# Reshaping a nanobody against MntA

Target, the protein adenylyltransferase MntA from Thermococcus cleftensis: MAMLTLEEIESILTAHKKELRERFGVREIGVFGSYVRGEAKEDSDVDILVDFEEIPSLLKFIELEEYLEALLGLRVDLVMKSSLKSGIAKTVLREVVYV

Starting nanobody (VHH): QVQLVESGGGLVQPGGSLRLSCAASGFDYDLDYIQEMGWFRQAPGQGLEAVAAIRLSNGATYYADSVKGRFTISRDNSKNTLYLQMNSLRAEDTAVYYCAALIIYLGYGGSGGVYWGQGTLVTVSS

In silico complex, binder last:
């Protein structure tokens, strides 16, 4: 699998932001983790932080995850912002790059 | 640590039945909330297919057209266990079956999202 740079990931997400909002109810979306820290390896998942207008169904959440994987050509670890533990939230929210 | 463990897979002849189980553990049931659970499958060389799901708050269910009338999703609230009763099995049902849960933490923070089991193999063959 080819790696993408953070800039490439941001560009792809920006280009699809309208569909993310309209089809999946995504209010905010950003990247965190190894891709943001410059530590990503060939086999690294892309850590994506998402916030929704309303929490989606199981099927819709998985559909979104698969949609993002198809767009990026990379494995995606999709995490809901509203569900972050407070200690972890500080670290994630400090480093996240919103699109 | 949240874990989902599937069991009940195996080899069965066409027309037979199996019941899959998915035990959920590692939850703080006073603080954590499982919104929905479901079964997914992946046959060799195929993509992931949603099979059935159940919304835990109201019991609403989903079934793929290919399994309607043959499969039944259910849960045991006292054991926090999800089941898939599979009747009238066909060769086309051969796949690895995965349990999934959409989990929302209601307390102070947490990692919400979809959690997966490791899968259980179902083989339907004469």
């Amino acid at each position: 699998m080819a790696m993408l740079t953070l800039e490439e990931i941001e560009s792809i997400l920006t280009a699809h932001k309208k569909e993310l909002r309209e089809r999946f109810g995504v209010r905010e979306i950003g990247v965190f983790g190894s891709y943001v820290r410059g530590e990503a390896k060939e086999d690294s998942d892309v850590d994506i932080l998402v916030d929704f207008e309303e929490i989606p169904s199981l099927l819709k959440f998985i559909e979104l995850e698969e949609y993002l994987e198809a767009l990026l050509g990379l494995r995606v670890d999709l995490v809901m912002k509203s569900s972050l533990k407070s200690g972890i939230a500080k670290t994630v929210l400090r480093e996240v790059v919103y699109v | 640590q949240v874990q989902l463990v599937e069991s009940g897979g195996g080899l069965v002849q066409p027309g037979g039945s199996l019941r899959l189980s998915c035990a959920a553990s590692g939850f703080d049931y006073d603080l954590d909330y499982i919104q929905e659970m479901g079964w997914f499958r992946q046959a060799p060389g195929q993509g992931l297919e949603a099979v059935a799901a159940i919304r835990l708050s109201n019991g609403a269910t989903y079934y793929a057209d290919s399994v309607k009338g043959r499969f039944t999703i259910s849960r045991d609230n006292s054991k926090n266990t999800l089941y898939l009763q599979m009747n009238s099995l066909r060769a086309e049902d051969t796949a690895v079956y995965y349990c999934a849960a959409l989990i929302i933490y209601l307390g102070y923070g947490g990692s919400g999202g979809v959690y997966w089991g490791q899968g259980t193999l179902v083989t339907v063959s004469s």

The site combines a helix bearing target Leu58, Leu59, Phe61 and Ile62, the preceding loop with Ile55 and Ser57, and a strand and loop around Met80 to Lys85. Binder Phe40, Ala50, Tyr62, Ala100, Leu102, Val114 and Trp116 initially cover the helix. Numbering runs sequentially along each chain, not by an antibody scheme.

All structures and binding effects described here are computed, not measured. Each round makes substitutions in the running best and is compared with it.

## CDR1 at the helix, with CDR3 alongside

Q: Round 1 combines E36Q in CDR1 with Y105I, G110M and S111Q in CDR3. What happens?

A: Predicted binding is reduced. Binder Glu36 originally lies against target Ser57 and Leu58 and hydrogen bonds to the Leu58 backbone; the other three positions only graze the target. The variant cannot be placed reliably. Leu58 begins a helix, where exposed backbone NH groups suit a negative charge, so losing the acid is a plausible cause.

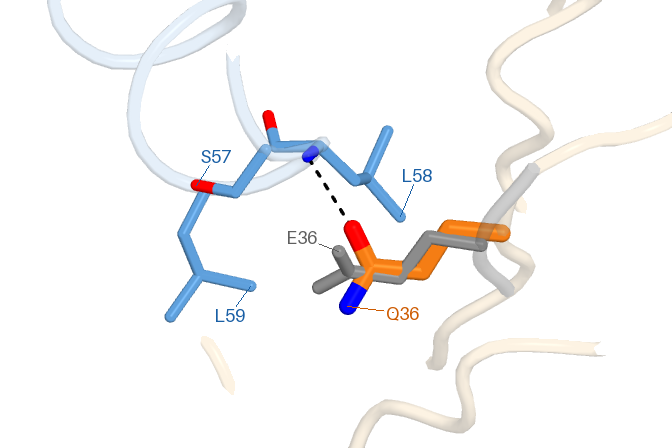
E36Q beside target Ser57, Leu58 and Leu59, with the old side chain gray, the new one orange and target residues blue. Here and below, any dashes link polar atoms that lie close in one sampled model; the discussion ignores those that don't recur across predictions.

Q: How do the CDR3 substitutions Y108G and G110I fare in round 2?

A: Predicted binding is essentially unchanged, and the starting design stays. Both positions merely brush the target loop around Lys85, before and after. Binder Tyr105 gains contacts with target Ser83 and Leu84, without evident benefit.

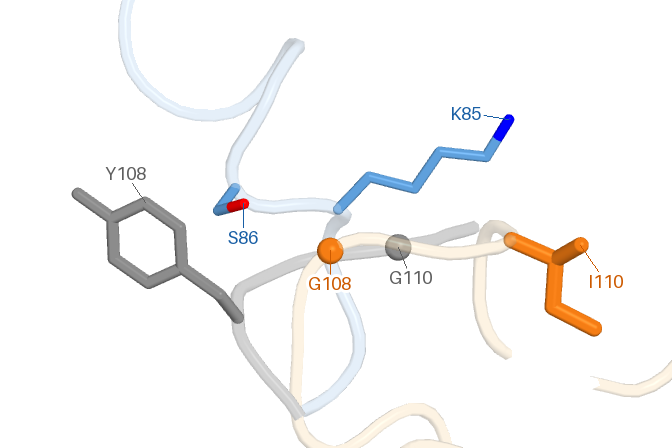
G110I and Y108G near target Lys85 and Ser86, with the old binder laid onto the new pose.

Q: What follows from E36L in CDR1 and Y108H in CDR3 in round 3?

A: The design ranks far lower and has no dependable pose. Leucine's side chain cannot replace the hydrogen bond from binder Glu36 to target Leu58. That seems a likelier cause than changing the peripheral Tyr108, though neither substitution is tested alone.

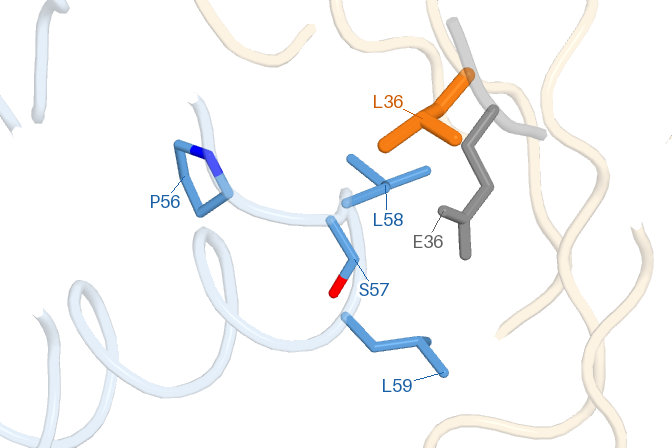
E36L beside target Pro56, Ser57, Leu58 and Leu59.

Q: Round 4 changes two CDR1 neighbors, Q35Y and E36D. What is the result?

A: Predicted binding is improved, and both enter the running best. Binder Tyr35 rests against target Ile55, which glutamine hardly reached, while the shorter Asp36 keeps the bond to the Leu58 backbone. Binder Ile104 also gains target Met80, and Gly112 bonds to target Ser83. Better nonpolar coverage with the acid preserved may explain the gain.

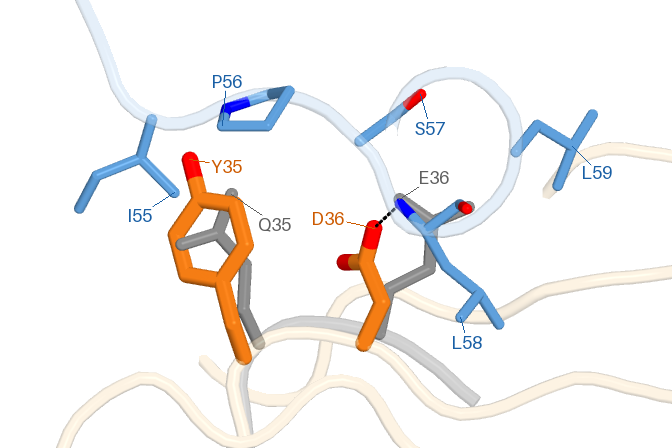
E36D and Q35Y beside the target stretch from Ile55 to Leu59.

Q: Where does round 5 rank, with D36L in CDR1 and I104V, S111T and V114M in CDR3?

A: Far lower, with no trustworthy pose. Position 36 again loses its hydrogen-bonding acid. Other contacts could suffer too, since binder Ile104 was covering target Ile55 and Met80, and Val114 sat among target Leu58, Phe61 and Ile62.

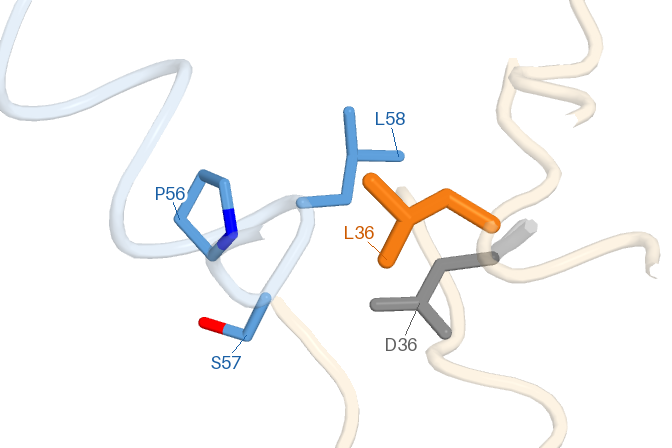
D36L beside target Pro56, Ser57 and Leu58.

## CDR2 and CDR3 on either side of the helix

Q: Round 6 brings Y62L in CDR2 and I104F, G112W and G113N in CDR3. How does it compare?

A: The combination is computed to be strongly unfavorable. Binder Leu62 still meets target Leu59, Asn113 meets Ser83, and Trp112 spreads across target Phe52, Ile55, Pro56 and Met80. However, the pose moves: Phe104 only skims Ile55, Leu102 leaves target Phe61, and Val114 leaves target Ile62. The added bulk may pry apart better packing than it creates.

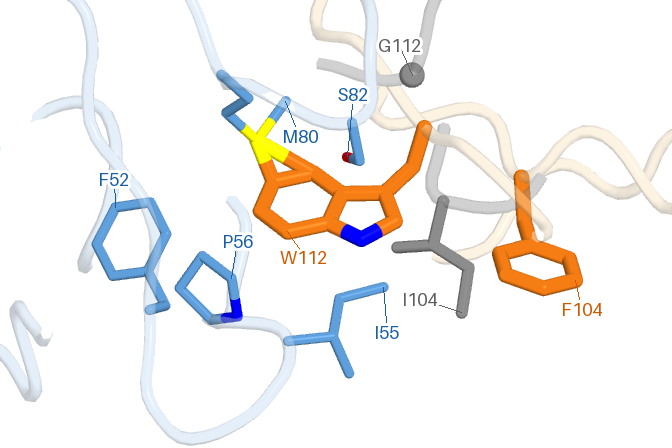
G112W and I104F near target Phe52, Ile55, Pro56, Met80 and Ser82, with the old binder laid onto the new pose.

Q: What do A53Y in CDR2 and G107Q in CDR3 do in round 7?

A: The design ranks slightly higher and becomes the running best. Binder Tyr53 covers target Ser57 and Leu59, where alanine made little contact, although Ala50 loses Leu59. The backbones of Leu106 and Gln107 bond to target Lys85, that of Ile104 bonds to Ser83, and binder Tyr33 reaches Ile55. Either substitution could supply the small gain.

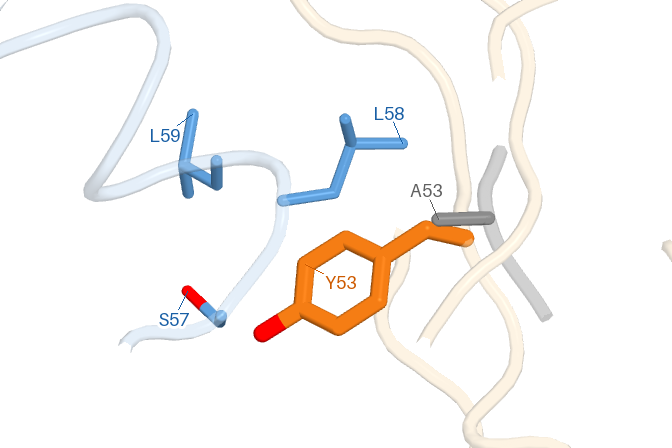
A53Y beside target Ser57, Leu58 and Leu59.

## CDR3 along the target's strand and loop

Q: Round 8 pairs Y29S in CDR1 with G110I in CDR3. Which way does it go?

A: Predicted binding is reduced. Position 29 has no lasting target contact in either form. Binder Ile110 leans on target Lys85, and residues 109 to 111 pair with the target backbone from Ser83 to Lys85. Meanwhile Leu106 and Gln107 lose their Lys85 bonds and Tyr33 leaves Ile55, apparently a poor exchange.

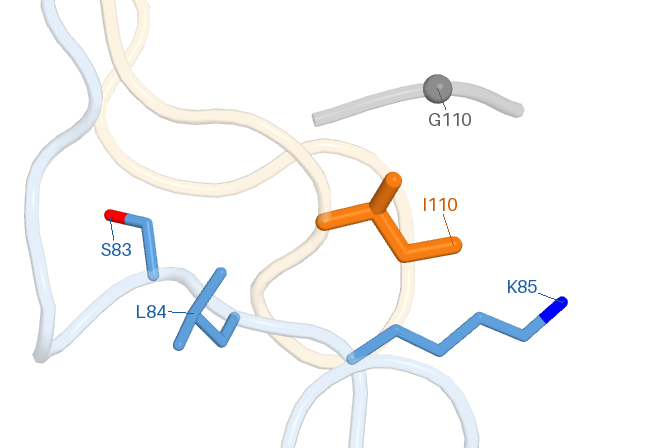
G110I near target Ser83, Leu84 and Lys85, with the old binder laid onto the new pose.

Q: How does CDR3 respond to A100F, L106D, G109I and G112Q in round 9?

A: Predicted binding is sharply reduced, and no reliable pose emerges. Binder Ala100 had fitted against target Leu58, where phenylalanine may be too large. Leu106 and Gly112 had made backbone bonds to target Lys85 and Ser83, and replacing glycines may restrict the loop shape those bonds need.

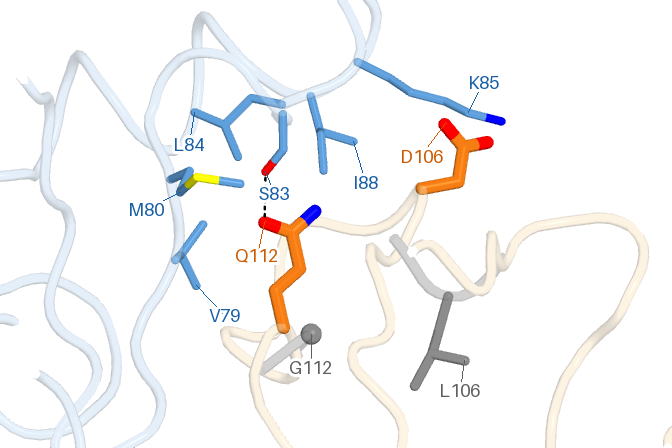
G112Q and L106D near target Met80, Ser83, Lys85 and Ile88, with the old binder laid onto the new pose.

Q: What comes of the CDR3 substitutions I104H and S111L in round 10?

A: They are computed to be slightly unfavorable. Binder Leu111 nestles against target Val79 and Ala89, whereas serine made only glancing contacts. His104 trades the nonpolar Ile55 and Met80 for a hydrogen bond to target Ser82. The pose shifts and the Lys85 bonds disappear, perhaps outweighing the new packing.

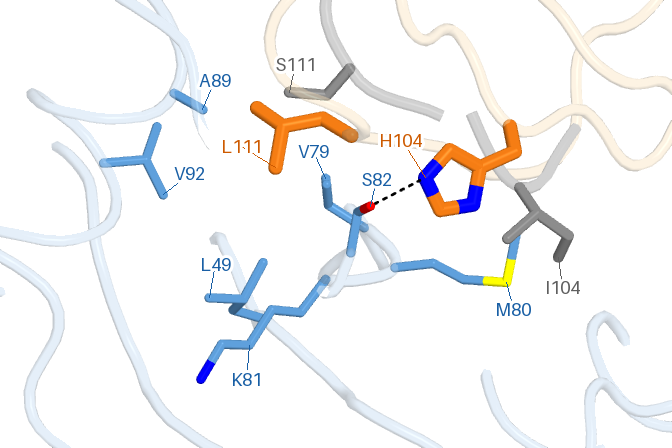
S111L and I104H near target Val79, Met80, Ser82 and Ala89, with the old binder laid onto the new pose.

Q: Round 11 makes Y53A in CDR2 and S111Y in CDR3. What is the effect?

A: It ranks slightly lower. In an altered pose, binder Tyr111 reaches target Leu49, Lys81, Ala89 and Leu93. But Ala53 gives up tyrosine's packing on Ser57 and Leu59, and Ile104 and Leu106 lose backbone bonds. Again, a larger residue at 111 comes with more contact but no net benefit.

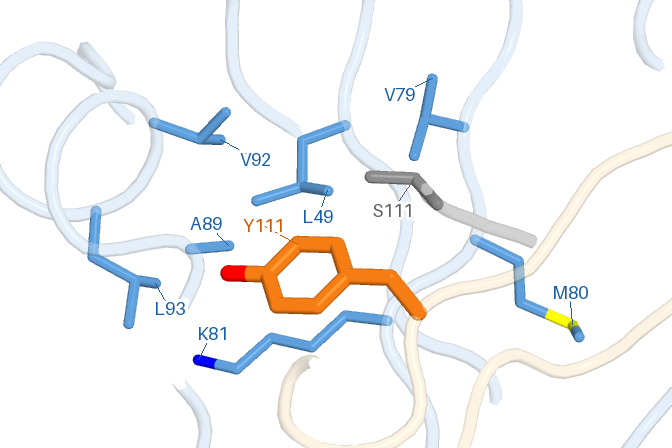
S111Y near target Leu49, Lys81, Ala89 and Leu93, with the old binder laid onto the new pose.

Q: What about round 12, with N58D in the binder's CDR2 and G110I in CDR3?

A: Predicted binding is greatly reduced. Binder position 58 makes no steady contact before or after. Ile110 pairs with the target Ser83 backbone and touches Lys85 and Ile88, while Ile104 and Leu106 lose backbone bonds. These contacts do not explain so large a drop.

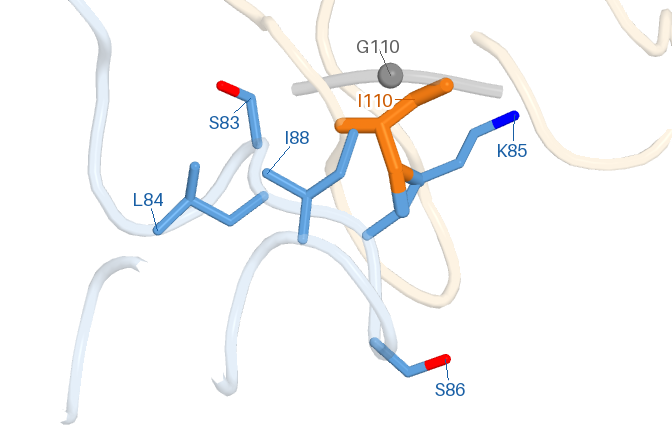
G110I near target Ser83, Lys85 and Ile88, with the old binder laid onto the new pose.

Q: Round 13 joins Y53A in CDR2 to Y105R, G110I and G113K in CDR3. How does it fare?

A: The set is computed to be favorable, and all four enter the running best. Binder Lys113 forms a salt bridge with target Asp77, which glycine could not offer. In a shifted pose, Ile110 and Gly112 pair with the backbones of target Ser82 and Met80, Ile110 rests on Leu84, and Leu106 reaches Leu93. Ala53 scarcely meets Leu59, and Arg105, like the tyrosine before it, has no steady contact. Charge pairing and strand alignment plausibly help, but no substitution can take sole credit.

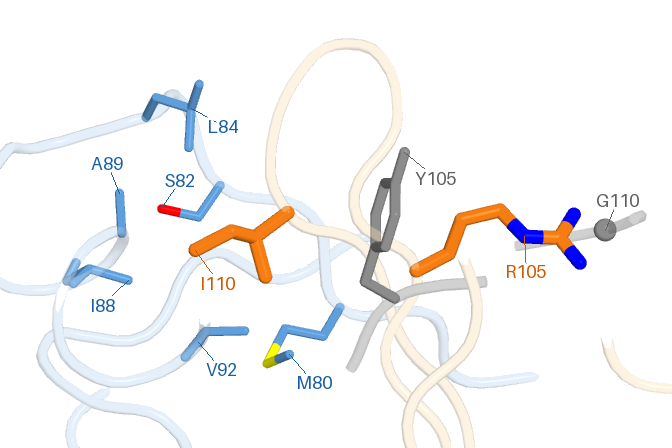
G110I and Y105R with target Met80, Ser82, Leu84 and Ile88, with the old binder laid onto the new pose.

Q: What do Y108G and I110G in CDR3 produce in round 14?

A: The design ranks about level, so the running best stays. Binder Gly108 bonds to the target Ala89 backbone, where tyrosine had no stable partner. Gly110 keeps the Ser82 bond and adds one to target Gly87. As the pose moves, position 110 loses Leu84 and Leu106 loses Leu93, so backbone bonding may offset lost packing.

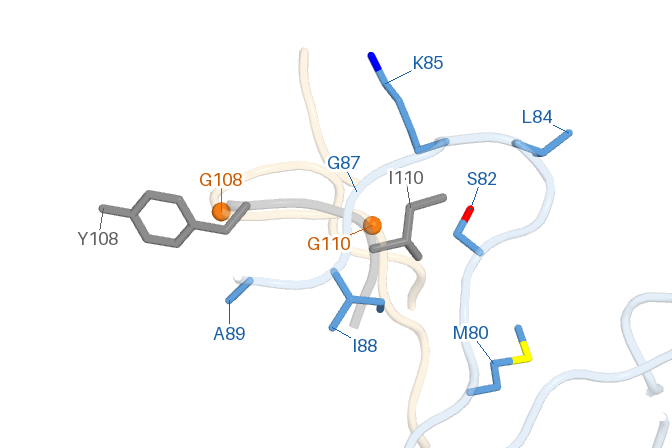
I110G and Y108G near target Ser82, Leu84, Gly87 and Ala89.

## The whole interface

The best design comes from round 13 and carries Q35Y, E36D, Y105R, G107Q, G110I and G113K. It ranks far higher than the start, with a confidently predicted interface.

Final sequence: QVQLVESGGGLVQPGGSLRLSCAASGFDYDLDYIYDMGWFRQAPGQGLEAVAAIRLSNGATYYADSVKGRFTISRDNSKNTLYLQMNSLRAEDTAVYYCAALIIRLQYGISGKVYWGQGTLVTVSS

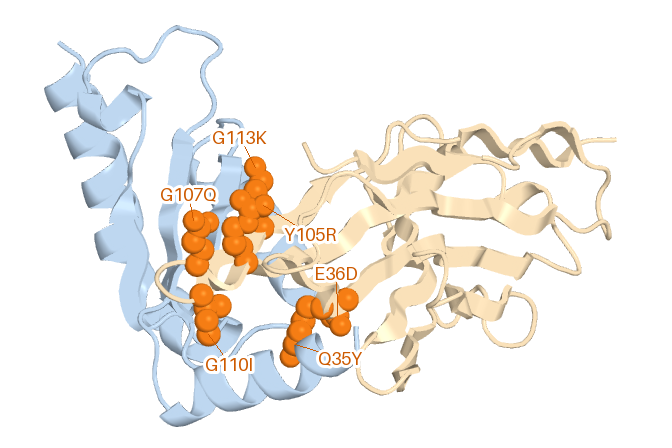
The final complex, with the target pale blue, the binder pale orange and side chains that differ from the start as orange spheres.

The predictions favor a nonpolar cover for target Leu58, Leu59, Phe61 and Ile62, built from aromatic binder residues at 40, 62 and 116, aliphatic ones at 102 and 114, and alanines at 50 and 100. Beside it, they favor an acid at 36 for the Leu58 backbone, with Tyr35 and Ile104 over target Ile55.

Along the target strand, the preferred model pairs the backbones of binder residues 110 and 112 with Ser82 and Met80, sets Lys113 opposite Asp77, and lays Leu106 on the nearby Val92 and Leu93. Isoleucine at 110 appears dispensable, and its value depends on the surrounding loop.

The predictions argue against neutral residues at 36, bulk at 100 or 112, and replacing Ile104, although each was tried only alongside other substitutions. New contacts at the edge often fail to repay the packing and backbone bonds they displace.